Engineer: The target is bacterial 3-hydroxyacyl-[acyl-carrier-protein] dehydratase FabZ.

Target sequence: MTEETASTPPASPPPAGGRRELDISAIRKAIPHRYPFLLVDKVEILEEDKKAVGTKCVTVNEPFFAGHFPEHPIMPGVLVVEAMAQTAAAMLLSKDSPAHKNKLAYFMGINEAKFRAPVLPGTVLKLHVEVLRLGRVGKFRGEAFVEGKLVAEAEMTFALVEPRENA

Starting minibinder: SEARRLVEEAIELVEKGIKGEYDSKKIQKKIDEIFEVNPKLTLPYFTLKLLANIPGMAEFLAEVLKEYKKEV

Predicted structure:
Amino acid sequence: MTEETASTPPASPPPAGGRRELDISAIRKAIPHRYPFLLVDKVEILEEDKKAVGTKCVTVNEPFFAGHFPEHPIMPGVLVVEAMAQTAAAMLLSKDSPAHKNKLAYFMGINEAKFRAPVLPGTVLKLHVEVLRLGRVGKFRGEAFVEGKLVAEAEMTFALVEPRENA
Amino acid sequence: SEARRLVEEAIELVEKGIKGEYDSKKIQKKIDEIFEVNPKLTLPYFTLKLLANIPGMAEFLAEVLKEYKKEV
Repeated sequence: MTEETASTPPASPPPAGGRRELDISAIRKAIPHRYPFLLVDKVEILEEDKKAVGTKCVTVNEPFFAGHFPEHPIMPGVLVVEAMAQTAAAMLLSKDSPAHKNKLAYFMGINEAKFRAPVLPGTVLKLHVEVLRLGRVGKFRGEAFVEGKLVAEAEMTFALVEPRENA
Repeated sequence: SEARRLVEEAIELVEKGIKGEYDSKKIQKKIDEIFEVNPKLTLPYFTLKLLANIPGMAEFLAEVLKEYKKEV
């Protein structure tokens, strides 16, 4: 039995400041993306609505390697950026509050994308995202790392909309 | 539904391109038409247009569109 009442989970020990982790089940509840377009395996929320780190295990069996490139499997840069976007969306849409419940994420654009090193099979991609502006049209910055080295970065714009808002 | 029909047409264009000459502009235009009819879907339309410009990604794009079809 814990030292506190059974009705309240304890605050996380402050190792890295009250982190919340989304496993694949939670991610699938937060965003509608599925195979083969779901590109994030778990998400660690560092600051609610502000900062998160997604994890993508990049394996040789990813379907996008068949054509990119047949003799030299390299994860397409556009999909590294997409994985950053899914990390941010999972964070923003995982909250069970009226402000976020049942909303859809719509990406409006990508700015300042830079691809600094190839992402190869057998790597763990760490997808750091930070919300720069919240609103009907928001902005976030993404940085992807492999073994602590920056391999890609981008600035992106997005919107959160009601599922039937523009029907 | 109109959205479903447009997605089916996009898949056909992509698959035809795999077997012959790939027409990225036709595919992108079809993706635009899908978004105009059903903008509420959460599939990142911008990323799909970027994928359409990479012929080597055509099989992957077709798989993504097939999964998207289940949502319309």

Analyst: Every structure and binding effect discussed here is a computational prediction, not a measurement.

Engineer: What is the verdict on p.Phe46Tyr/p.Thr47Asn/p.Leu50Lys in the binder?

Analyst: Strongly detrimental, as predicted. In the starting binder's third helix, Phe46 rests on target Gly109 and Ile110, Thr47 touches target Phe37 and hydrogen-bonds to Glu82, and Leu50 meets target Val78. The mutant cannot be placed reliably. Burying lysine against valine may be costly, but no replacement is isolated. The start remains the incumbent, the design to beat.

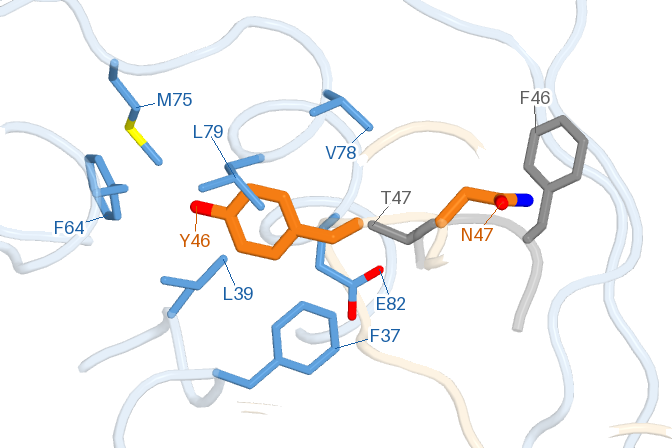
Binder p.Phe46Tyr/p.Thr47Asn overlaid on the incumbent's pose, with old side chains gray, new ones orange, and target residues including Phe37, Val78 and Glu82 blue. Here and below, any dashes link polar atoms that lie close in one sampled model; the text counts only contacts that most of the models share.

Engineer: Does p.Lys40Leu/p.Phe46Arg/p.Met57Glu strengthen the binder's hold?

Analyst: No, predicted binding gets far weaker, with no dependable pose. Binder Lys40 only grazes target Leu104, but Phe46 covers a target strand and Met57 nestles against target Phe64, His68 and Pro76. A charge could disrupt either packed site.

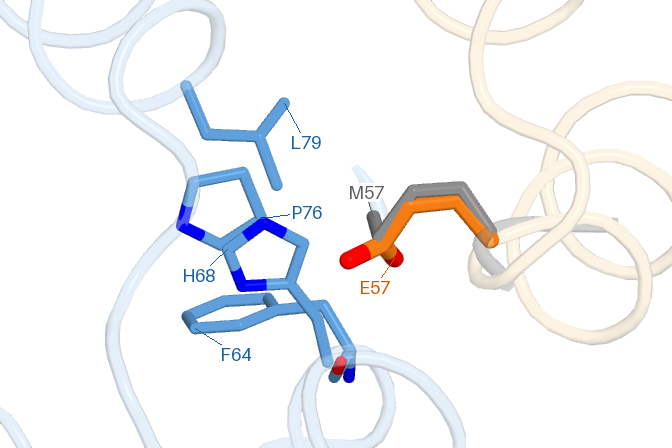
Binder p.Met57Glu overlaid on the incumbent's pose, beside target Phe64, His68 and Pro76.

Engineer: Should I worry that p.Lys40Gln/p.Phe46Asn/p.Glu63Leu might wreck binding?

Analyst: No, predicted binding stays about the same, and the incumbent stands. Binder position 40 still brushes target Leu104. Asn46 trades the ring's packing for hydrogen bonds to the target backbone at Phe107 and Met108, while Leu63 keeps target Pro36 and adds Tyr35 and Pro63. Gains and losses may cancel.

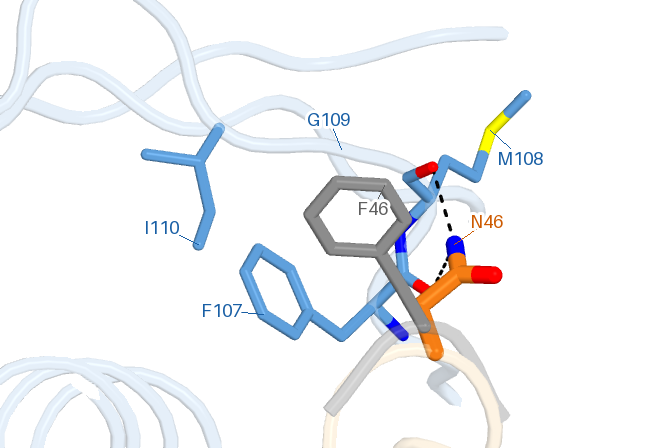
Binder p.Phe46Asn beside target Phe107, Met108, Gly109 and Ile110.

Engineer: Where does p.Lys40Gln/p.Thr42Ile/p.Phe60Ile land relative to the incumbent?

Analyst: Far below it in the predictions, without a trustworthy placement. Binder Lys40 and Thr42 hardly reach the target, whereas Phe60, in the fourth helix, sits among target Pro36, Phe37, Pro63, Phe64 and Leu79. A smaller, branched isoleucine probably fills that nonpolar pocket poorly, though the other replacements may contribute.

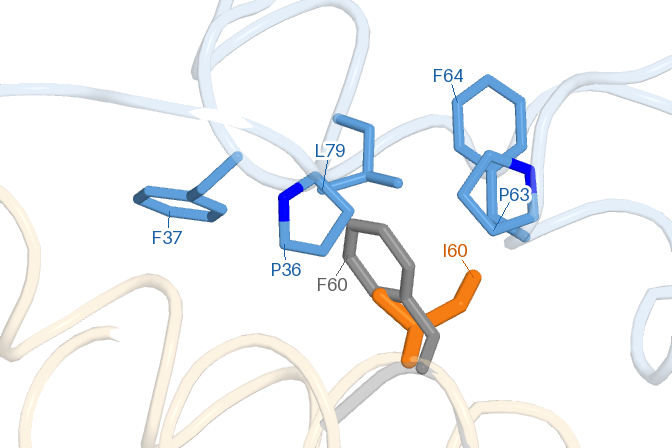
Binder p.Phe60Ile overlaid on the incumbent's pose, among target Pro36, Phe37, Pro63, Phe64 and Leu79.

Engineer: And the verdict on p.Met57Glu alone?

Analyst: Predicted to be strongly detrimental. This replacement is enough to leave the pose uncertain. Methionine lies flexibly against target Phe64, His68 and Pro76, where glutamate would presumably have to shed water with little compensation.

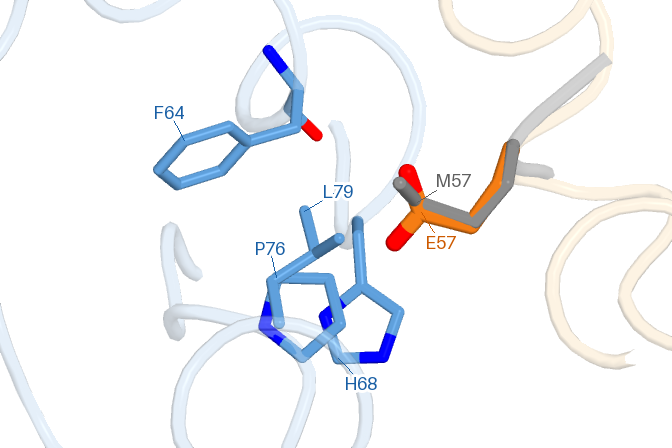
Binder p.Met57Glu superimposed on the incumbent's pose, with target Phe64, His68, Pro76 and Leu79.

Engineer: Does p.Phe35Trp/p.Phe60Met/p.Glu63Lys tighten the hold?

Analyst: No, computed binding is much weaker. In the incumbent, Phe35 on the second helix leans on target Tyr106, Phe60 fills its pocket, and Glu63 touches target Pro36. The mutant has no reliable pose, so added bulk, a lost ring and a reversed charge all remain suspects.

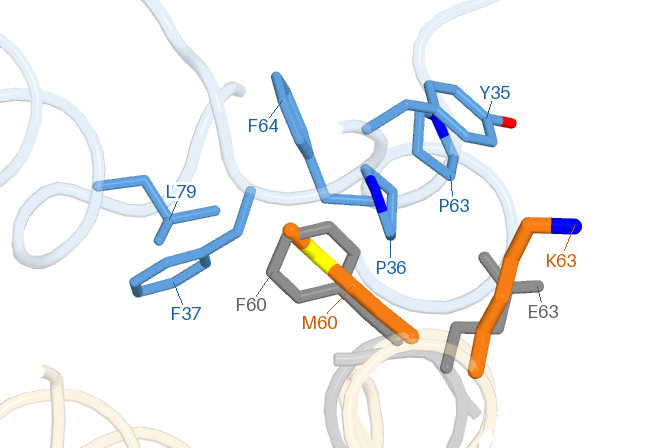
Binder p.Phe60Met/p.Glu63Lys near target Tyr35, Pro36, Phe37 and Phe64.

Engineer: Is p.Glu67Asp cause for concern?

Analyst: Yes, binding is predicted to worsen greatly. Binder Glu67, in the fourth helix, lies against target Pro36, while Asp67 only skims target Arg34, Tyr35 and Pro36. Binder Glu63 also loses its contact with that proline. The charge is unchanged, which suggests that reach matters here.

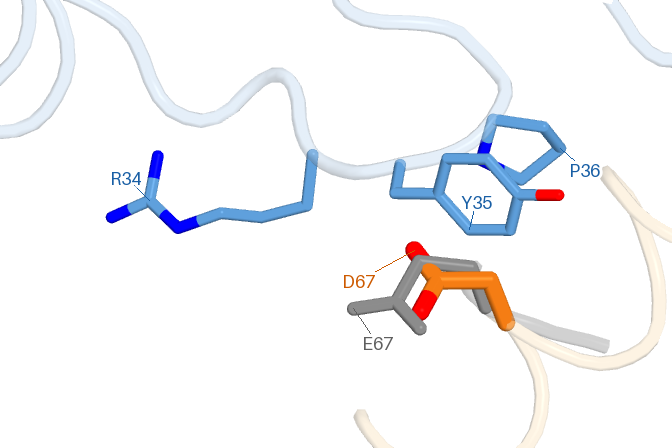
Binder p.Glu67Asp beside target Arg34, Tyr35 and Pro36.

Engineer: Where does p.Glu63Gln land?

Analyst: Above the incumbent in the predictions, so it is carried forward. Both side chains rest on target Pro36, so the contacts don't explain the gain. A neutral amide may be easier to accommodate beside that nonpolar ring.

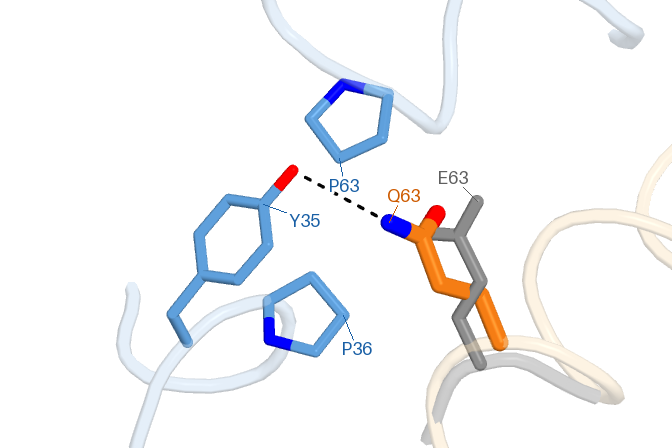
Binder p.Glu63Gln beside target Tyr35, Pro36 and Pro63.

Engineer: Your verdict on p.Leu43Tyr/p.Pro44Leu/p.Phe46Leu?

Analyst: Beneficial by prediction, and all three join the incumbent. Binder Leu43 has no lasting contact, but Tyr43 reaches target Pro32 and His33. Leu44 meets target Phe37 as proline does, and may suit the helix better. Leu46 keeps the incumbent's contacts with target Phe107, Gly109 and Ile110 but gives up Met108. The credit belongs to the set.

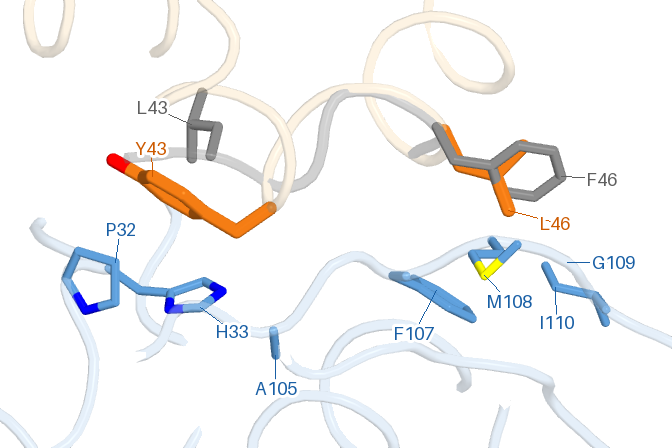
Binder p.Leu43Tyr/p.Phe46Leu near target Pro32, His33, Phe107 and Ile110.

Engineer: Does p.Glu8Gln/p.Asn38Asp/p.Glu59Pro strengthen binding?

Analyst: Yes, predicted binding improves, and this mutant becomes the incumbent. Binder positions 8, in the first helix, and 38, in a loop, have no persistent target contact before or after. Pro59, in the fourth helix, loses glutamate's faint touch on target Ala66. These contacts leave the improvement unexplained.

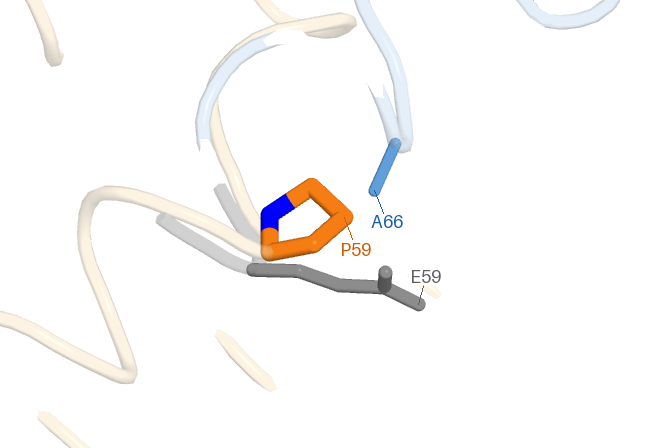
Binder p.Glu59Pro with target Ala66.

Engineer: Should I be uneasy about p.Lys40Ile/p.Leu44Glu/p.Leu51Lys?

Analyst: Yes, binding is expected to worsen sharply, and no credible pose emerges. Binder Lys40 has no steady partner, but Leu44 covers target Phe37, and Leu51 covers target Val78 and Leu79. Putting charges against those hydrophobic surfaces is a plausible cause.

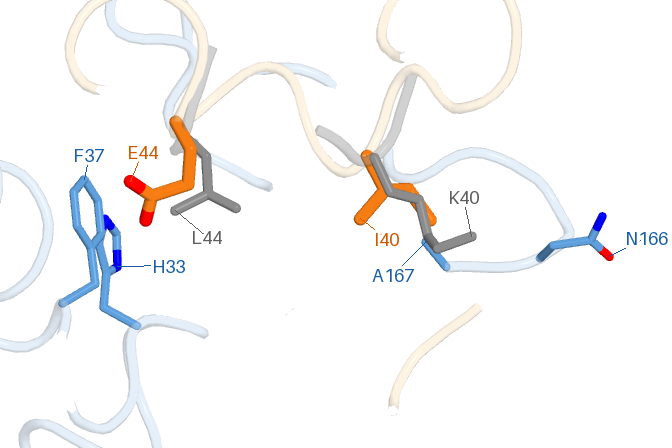
Binder p.Lys40Ile/p.Leu44Glu overlaid on the incumbent's pose, with target His33, Phe37, Asn166 and Ala167.

Engineer: How does p.Tyr43Leu/p.Phe60Trp/p.Gln63Met compare with the incumbent?

Analyst: It is predicted to fall far below. Binder Leu43 keeps target Pro32 and His33 and adds Ala105, Trp60 touches the same pocket residues, and Leu44 gains target His33. Met63 lies against target Tyr35, Pro36 and Pro63 but lacks the hydrogen bond that the incumbent's Gln63 now makes to that tyrosine. That loss or crowding by tryptophan could outweigh the extra contacts.

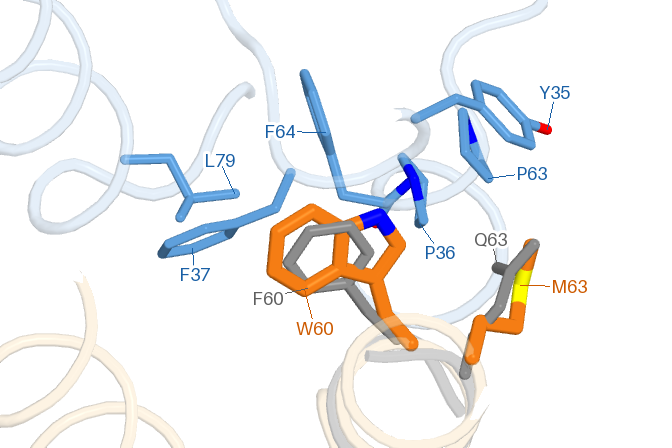
Binder p.Phe60Trp/p.Gln63Met near target Tyr35, Pro36, Phe37 and Pro63.

Engineer: What is the verdict on p.Tyr43Arg?

Analyst: Detrimental, according to the prediction. Arginine still meets target Pro32 and His33, so lost partners don't account for it. A flat, neutral ring may fit those cyclic side chains better than a flexible, charged chain does.

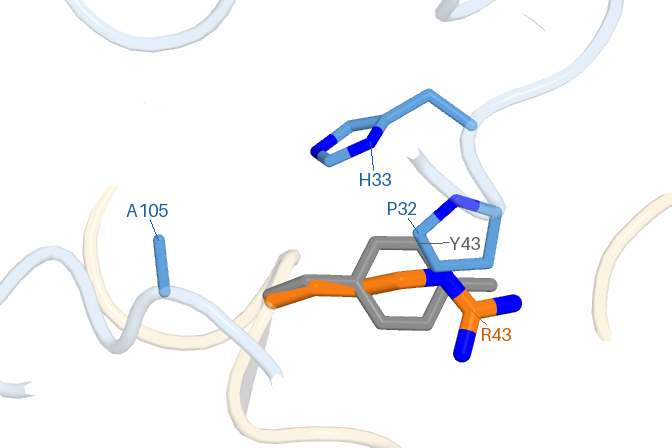
Binder p.Tyr43Arg beside target Pro32, His33 and Ala105.

Engineer: Does p.Phe35Tyr/p.Leu44Ile/p.Glu67Asp improve the grip?

Analyst: No, modelled binding is far weaker. The binder's ring at 35 now only grazes target Tyr106, while Ile44 retains target Phe37 and Asp67 retains target Pro36. The aspartate is suspect given its earlier result alone, although its contact survives here.

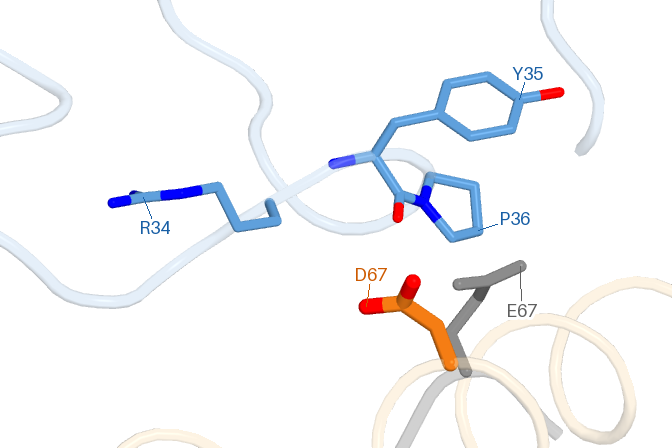
Binder p.Glu67Asp with target Arg34, Tyr35 and Pro36.

Engineer: Should p.Pro39Ala/p.Thr42Lys/p.Phe60Leu worry me?

Analyst: Yes, predicted binding drops steeply. Binder position 39 loses a glancing contact with target Arg164, and position 42 stays against target Tyr106. Leu60 keeps target Pro36, Pro63 and Leu79 but loses Phe37 and Phe64. That points toward lost aromatic packing, without isolating it.

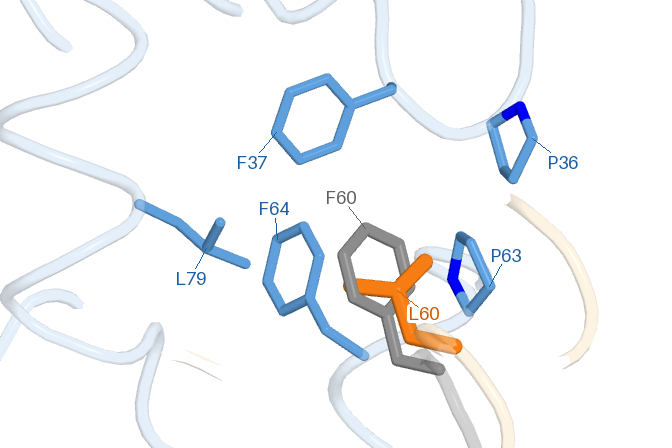
Binder p.Phe60Leu among target Pro36, Phe37, Pro63, Phe64 and Leu79.

Engineer: Where does p.Tyr43Phe/p.Leu44Ile/p.Leu51Tyr come out?

Analyst: Far below the incumbent, as computed, with its placement unresolved. The incumbent's Tyr43 and Leu44 cover target Pro32, His33 and Phe37, and its Leu51 fits against target Val78 and Leu79. Tyrosine might be too bulky at 51, but the missing hydroxyl at 43 or altered branching at 44 could also matter.

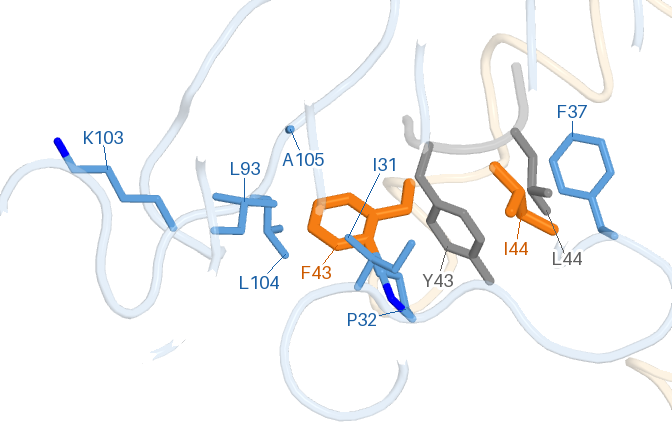
Binder p.Tyr43Phe/p.Leu44Ile overlaid on the incumbent's pose, near target Pro32, Phe37, Leu104 and Ala105.

Engineer: And the verdict on p.Leu44Tyr/p.Phe60Gln/p.Val64Ile?

Analyst: Strongly detrimental in the predictions. Binder Tyr44 and Ile64 both keep target Phe37, adding His33 and Pro36 respectively, and binder Tyr43 gains target Leu104 and Ala105. Gln60 hydrogen-bonds to the target backbone at Pro36 and Phe64 but loses Phe37 and Leu79. Those bonds may be a poor substitute for a buried ring, though the cause isn't isolated.

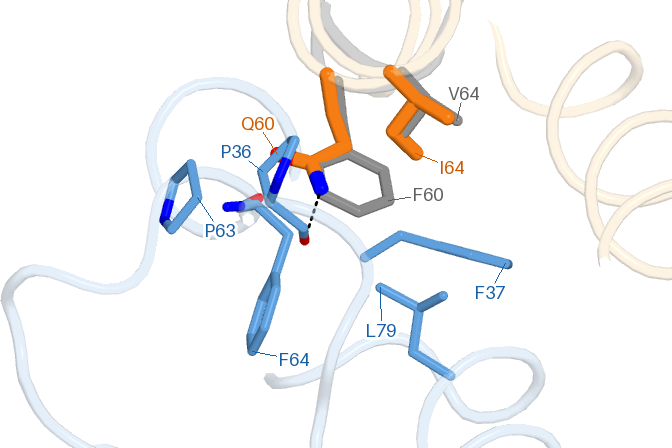
Binder p.Phe60Gln/p.Val64Ile among target Pro36, Phe37, Pro63, Phe64 and Leu79.

Engineer: Which design is best overall?

Analyst: The one carrying p.Glu8Gln/p.Asn38Asp/p.Leu43Tyr/p.Pro44Leu/p.Phe46Leu/p.Glu59Pro/p.Glu63Gln. It is predicted to be far better than the start, with a confidently modelled interface.

Final sequence: SEARRLVQEAIELVEKGIKGEYDSKKIQKKIDEIFEVDPKLTYLYLTLKLLANIPGMAPFLAQVLKEYKKEV

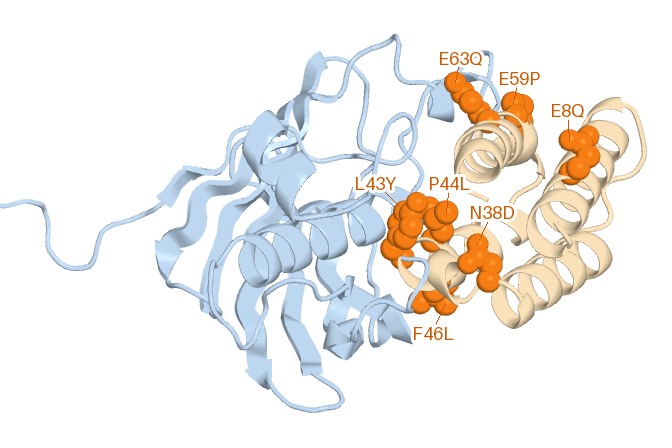
The whole final complex, with the target pale blue, the binder pale orange, and side chains that differ from the start as orange spheres.

Engineer: So what does this target want from a binder?

Analyst: The predictions favor a mostly nonpolar face on the binder's third and fourth helices. Phe60 fills the pocket of target Pro36, Phe37, Pro63, Phe64 and Leu79, with flexible Met57 alongside. Binder Leu44 and Val64 cover target Phe37, Leu50 and Leu51 cover target Val78 and Leu79, and Leu46 lies on the target strand, where some variation seems tolerated. Aromatic rings extend the face, with binder Tyr43 on target Pro32 and His33, and binder Phe35 on target Tyr106.

Among polar binder residues, the favored design has Thr47 bonding to target Glu82, neutral Gln63 bonding to target Tyr35, and Glu67 reaching target Pro36.

Single replacements argue against glutamate at binder position 57, arginine at 43 and the shorter aspartate at 67. Combined mutants also caution against charges at 44, 50 and 51, and against replacing Phe60, since every mutant that does so is predicted to bind far worse, even when it gains contacts elsewhere.